# Minibinder mutations against a Xanthomonadaceae DUF1232 domain-containing protein

The target is a DUF1232 domain-containing protein from Xanthomonadaceae.

Target sequence: MSFDIHVSMNEQALAPFRSAWAGAAASTVAMPQADLLQAAREHCQAVDRSRLPQFLQAHLDSFGEVIELLDHPQWANPAMRHALNAALGYFIDDDDLIPDQSSQFGLLDDAIVLELALADHNHEWQAWREYRRFLRDYPQFAALDRDGWMDMREQELKLALRHRRRLRQGYAPQAELTTFRVN

Starting minibinder: RRRRRRSRRRRRRRRRRLMELLDKLIDALNRAEDQDDDDGDDERIEEIAEEIQEIFNEILAVLAED

All structures and binding effects described here come from computation, not experiment.

## Arg1Lys/Met19Glu/Asp36Tyr

The binder's N-terminal Arg1 has no stable partner, while in its first helix Met19 rests on target Phe105 and Asp36 on target Phe3. This candidate is computed to be favorable and becomes the working design.

Neither Lys1 nor Glu19 holds a steady contact, but Tyr36 stays against Phe3, and binder Ile26 picks up target Pro53. An aromatic ring plausibly suits Phe3 better than a carboxylate does, although no mutation is tested alone.

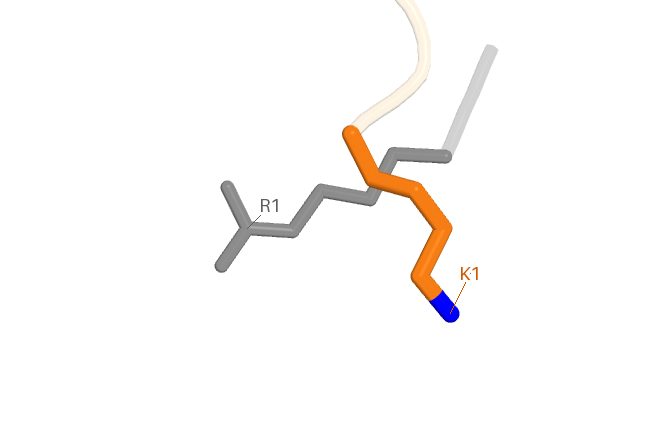
Arg1Lys, with the old side chain gray and the new one orange; target residues, blue in close-ups, are too distant to be drawn. The close-ups each come from a single predicted structure, whose polar contacts are dashed; the text goes by what most predictions agree on, which may be fewer bonds.

## Leu25Glu/Glu46Tyr

Leu25 sits against target Phe55, and Glu46, in the second helix, grazes target Tyr171. The pair is computed to be strongly unfavorable, leaving no reliable binding arrangement. Placing a charge against Phe55 is the likelier cause, though Tyr46 may contribute.

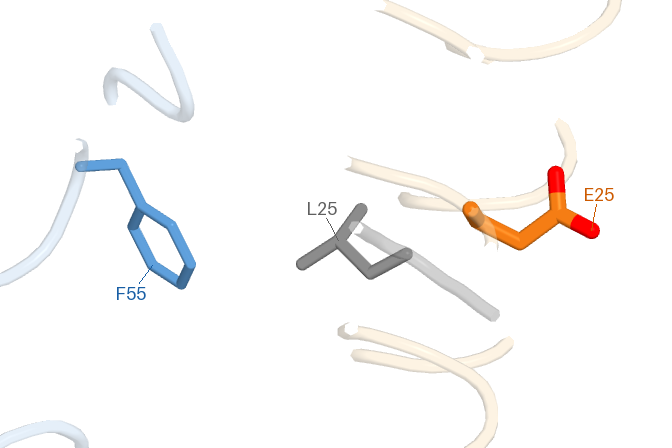
Leu25Glu laid onto the earlier design's pose, beside target Phe55.

## Arg15Tyr/Leu22Trp

In the first helix, Arg15 forms a salt bridge with target Asp100, and Leu22 contacts target Phe105. The computed effect is neutral, so the working design stands.

Tyr15 meets target Leu97 and Pro99. Trp22 spreads across target Pro53, Phe55, Leu56, Gln104 and Phe105, hydrogen-bonding to Gln104. The added packing may be offset by losing the salt bridge and binder Leu60's contact with target Ala13.

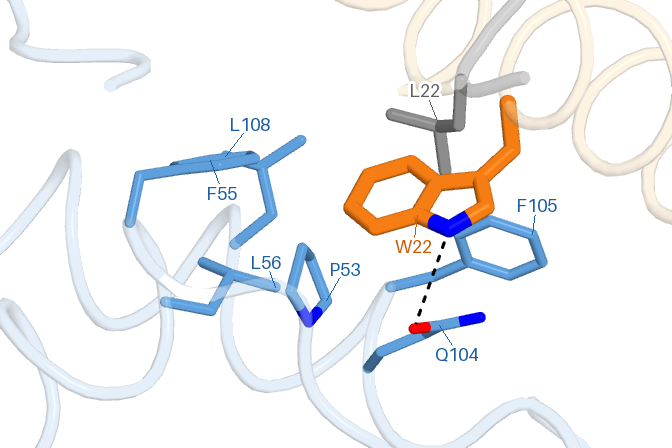
Leu22Trp among target Pro53, Phe55, Leu56, Gln104, Phe105 and Leu108.

## Ile52Trp/Ile59Trp

On the second helix, Ile52 brushes target Ile5, Val7 and Val182, and Ile59 just reaches target Leu108. This substitution is computed to be highly unfavorable, and the model cannot place the binder with confidence. Tryptophan may crowd the interface or disturb the packing between the binder's helices.

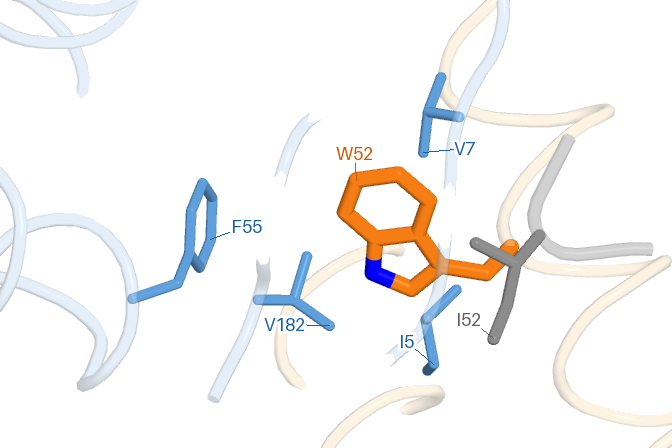
Ile52Trp near target Ile5, Val7, Phe55 and Val182.

## Leu29Phe/Leu60Ile

Leu29 in the first helix touches target Val182, while Leu60 in the second covers target Met9, Ala13 and Phe17. Together the mutations are computed to be unfavorable.

Phe29 adds target Phe3, Ile5 and Asn183, and binder Ala32 and Glu33 settle on Phe3. However, binder Ala49 leaves target Tyr171, and binder Phe56 leaves Val182. Ile60 trades Phe17 for target Ile112, so its branching near the backbone may fit this site less well.

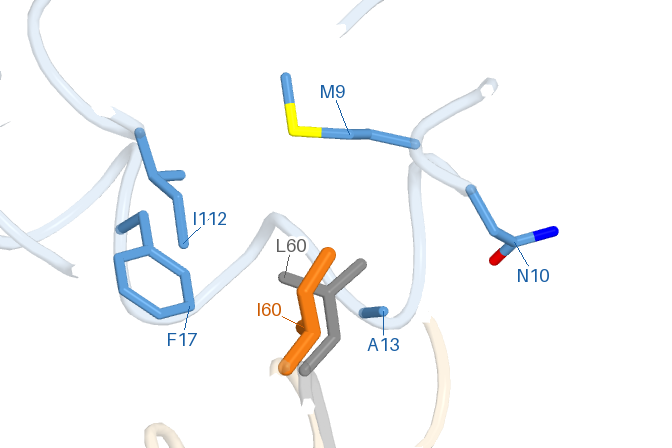
Leu60Ile with target Met9, Asn10, Ala13, Phe17 and Ile112.

## Gln53His/Phe56Ile

Midway along the second helix, Gln53 lies on target Val7 and Ser8, hydrogen-bonding to the serine's side chain and backbone. Phe56 nestles among target Val7, Met9, Phe180 and Val182. The candidate is computed to be very unfavorable, with no dependable pose. Histidine may miss the hydrogen bonds, and isoleucine may underfill the ring's hydrophobic site.

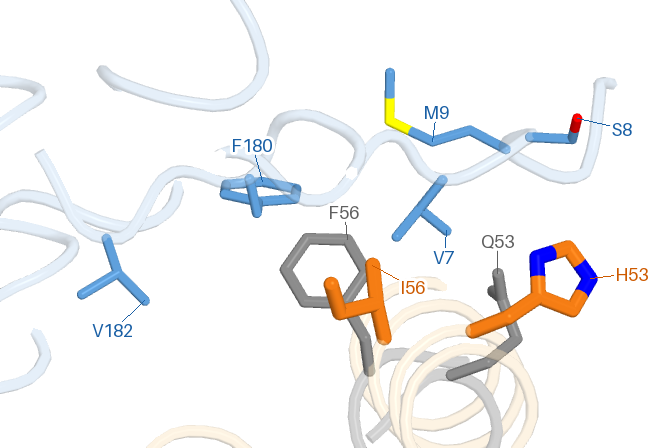
Gln53His/Phe56Ile with target Val7, Ser8, Met9, Phe180 and Val182.

## Leu60Ala/Leu63Val

Near the binder's C-terminus, Leu60 contacts target Met9, Ala13 and Phe17, and Leu63 contacts target Phe17 and Leu108. Shortening both is computed to be sharply unfavorable, and the complex becomes uncertain. The smaller side chains probably leave the nonpolar surface around Phe17 poorly covered.

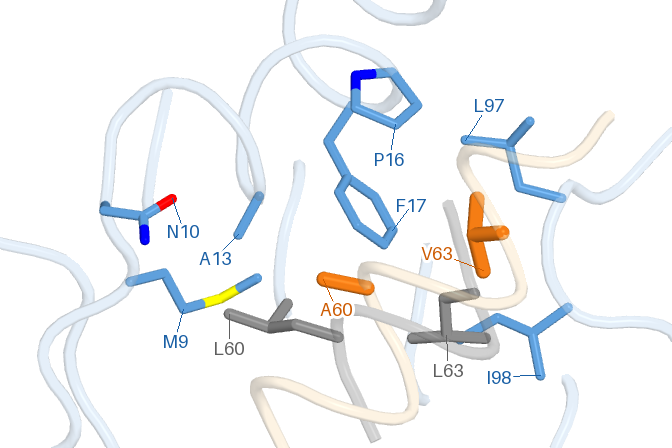
Leu60Ala/Leu63Val near target Met9, Asn10, Ala13, Pro16, Phe17, Leu97 and Ile98.

## Ile52Tyr/Asn57Asp

Ile52 lightly touches target Ile5, Val7 and Val182, and Asn57 skims target Ser8. These mutations are computed to be strongly unfavorable, yielding no trustworthy pose. Both candidates with a large aromatic at binder position 52 fare badly, which suggests limited room, though the new charge on Asp57 could also matter.

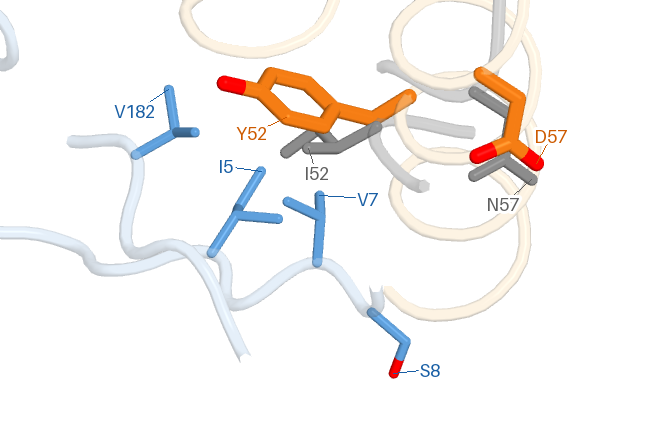
Ile52Tyr/Asn57Asp beside target Ile5, Val7, Ser8 and Val182.

## Arg2Leu/Leu22Met/Leu25Phe

Arg2 has no lasting contact, Leu22 leans on target Phe105, and Leu25 on target Phe55. The combination is computed to make little difference and is not kept.

Leu2 finds target Phe17, Met22 spans Phe55 and Phe105, and Phe25 stays on Phe55, while binder Phe56 loses target Val182. This aromatic patch appears to tolerate different hydrophobic side chains.

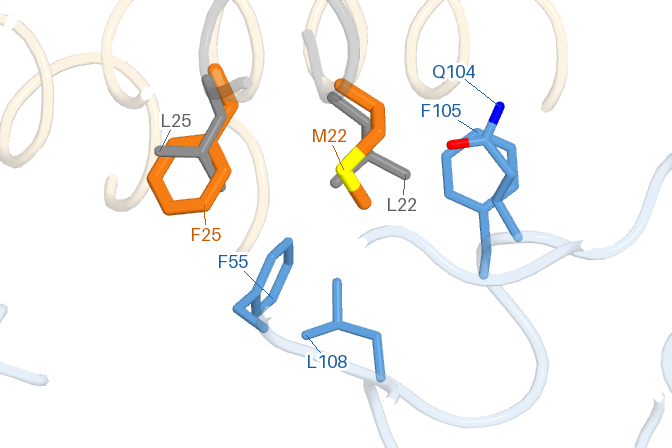
Leu22Met/Leu25Phe with target Phe55, Gln104, Phe105 and Leu108.

## Leu29Phe/Glu46Thr

Leu29 rests on target Val182, and Glu46 has only a glancing contact with target Tyr171. The computed result is essentially unchanged, and the working design stays.

Thr46 has no steady partner. Phe29 again reaches target Phe3, Ile5, Val182 and Asn183, with the same neighboring gains and losses as before, and binder Leu25 also meets Val182. This points to Leu60Ile as the earlier liability, unless Thr46 compensates here.

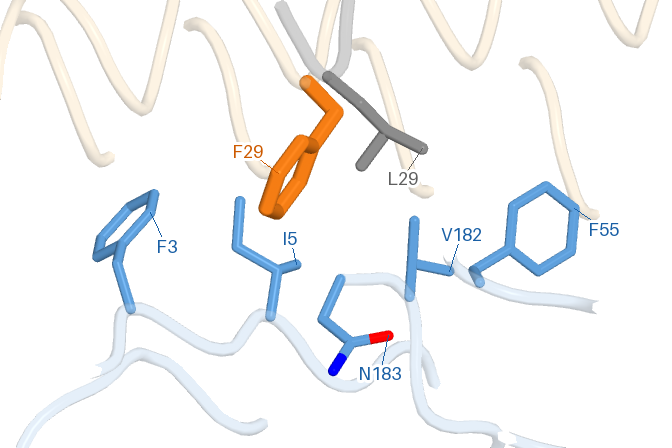
Leu29Phe among target Phe3, Ile5, Phe55, Val182 and Asn183.

## Arg15Lys/Ala49Glu/Phe56Tyr

Arg15 pairs with target Asp100, Ala49 touches target Tyr171, and Phe56 sits among target Val7, Met9, Phe180 and Val182. The set is computed to be highly unfavorable, and no well-defined complex emerges. Tyr56 may bury a hydroxyl in nonpolar surroundings, or Glu49 may be too large and charged for alanine's place.

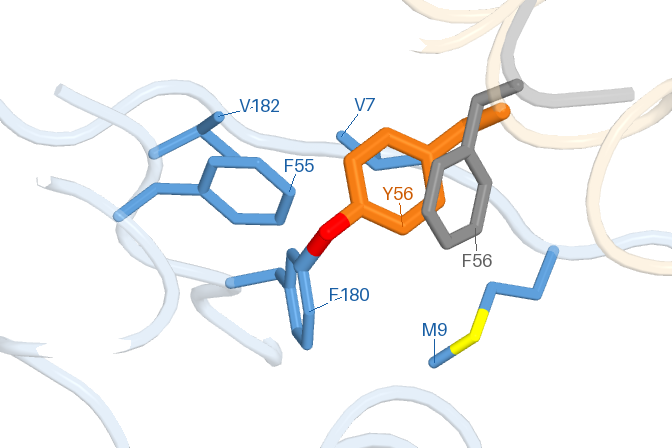
Phe56Tyr with target Val7, Met9, Phe55, Phe180 and Val182.

## Tyr36Val/Leu60Met

Tyr36 lies against target Phe3, and Leu60 against target Met9, Ala13 and Phe17. This pairing is computed to be unfavorable.

Val36 still touches Phe3, and Met60 keeps leucine's partners while adding target Ile112, so the contacts alone do not explain the decline. Valine may cover Phe3 less fully, or methionine may pay for its flexibility.

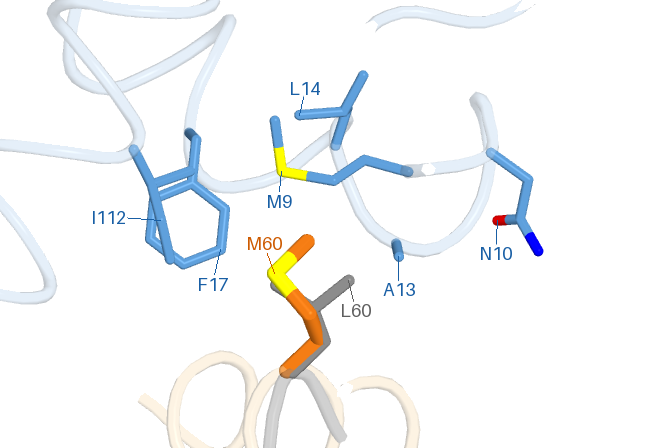
Leu60Met with target Met9, Asn10, Ala13, Leu14, Phe17 and Ile112.

## Tyr36Lys/Phe56Tyr

The mutations replace the Tyr36 ring on target Phe3 and the Phe56 ring among target Val7, Met9, Phe180 and Val182. They are computed to be very unfavorable, leaving the binder's placement in doubt. Phe56Tyr now recurs in candidates that lose the pose, strengthening the suspicion against its hydroxyl, although Lys36 also removes aromatic packing.

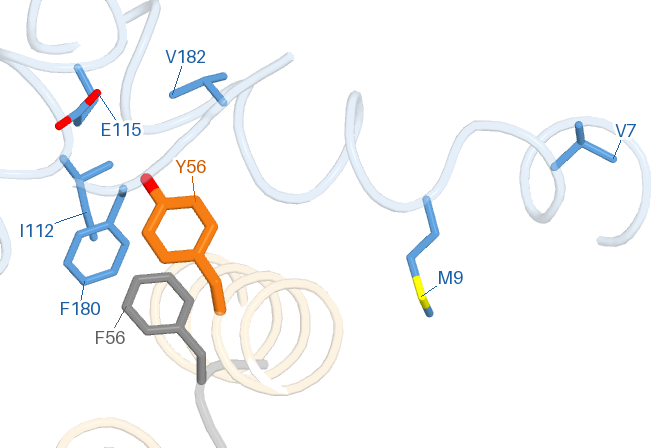
Phe56Tyr near target Val7, Met9, Ile112, Glu115, Phe180 and Val182.

## Leu25Phe/Ala32Leu

Along the first helix, Leu25 contacts target Phe55, while Ala32 scarcely reaches target Phe3 and Ile5. This candidate is computed to be strongly favorable and becomes the working design.

Phe25 bridges Phe55 and target Val182, which binder Phe56 gives up. Leu32 packs against Ile5, and binder Ala64 gains target Ala13. Since Leu25Phe brings no net gain in its earlier combination, Leu32 may be filling an important gap, alone or together with Phe25.

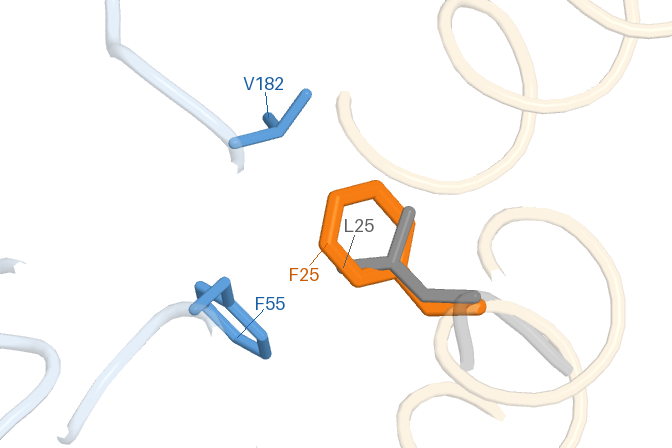
Leu25Phe beside target Phe55 and Val182.

## Arg2Leu/Arg3Tyr

In the binder's N-terminal loop, Arg2 grazes target Tyr90 and Arg3 has no stable partner. The change is computed to be neutral and is not adopted. Neither new residue holds a contact, consistent with these positions contributing little.

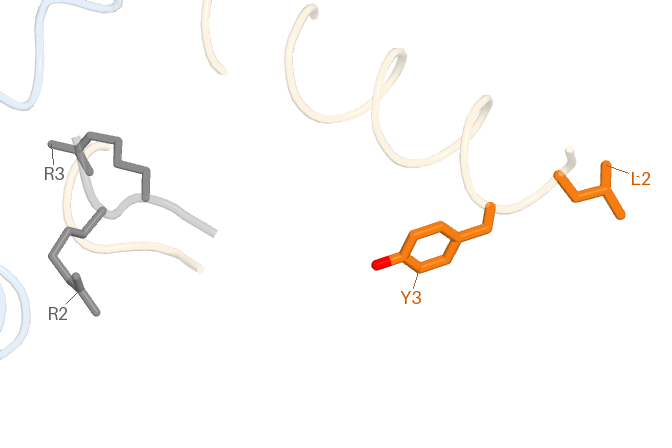
Arg2Leu/Arg3Tyr, with the old binder laid onto the new pose and no target residue near enough to draw.

## The final design and what the target favors

The best design carries Arg1Lys/Met19Glu/Leu25Phe/Ala32Leu/Asp36Tyr. It is computed to be far more favorable than the start, with a confidently modelled interface.

Final sequence: KRRRRRSRRRRRRRRRRLEELLDKFIDALNRLEDQYDDDGDDERIEEIAEEIQEIFNEILAVLAED

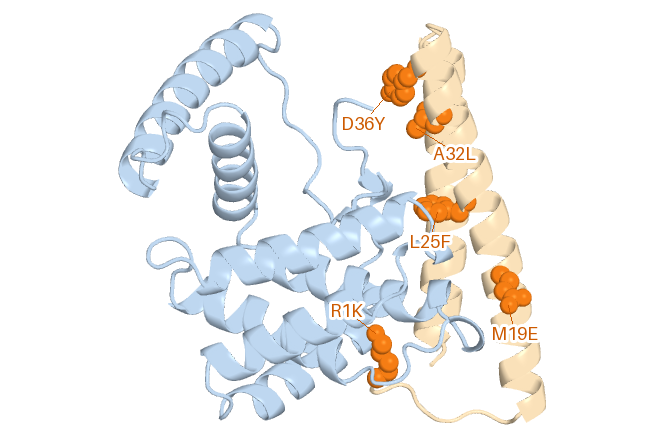
The final complex, with the target pale blue, the binder pale orange and side chains that differ from the start as orange spheres.

The predictions favor a largely hydrophobic face spanning both binder helices. The first offers Leu22 to target Phe55 and Phe105, Phe25 and Leu29 to target Phe55 and Val182, Leu32 to target Ile5, and aromatic Tyr36 to target Met1 and Phe3. In this model, binder Glu19 also touches Phe105 and binder Lys1 forms a salt bridge with target Asp110, though neither contact is steady when first introduced.

On the second helix, the predictions favor keeping Gln53 for hydrogen bonds to target Ser8, Phe56 against target Val7, Met9 and Phe180, and leucines at 60 and 63 around target Phe17.

Bearing in mind that every mutation is tested in combination, they argue against a negative charge at binder position 25, large aromatics at 52 or 59, tyrosine or isoleucine at 56, and smaller residues at 60 and 63. Extra contacts alone, as with Trp22 or Phe29, do not ensure better predicted binding.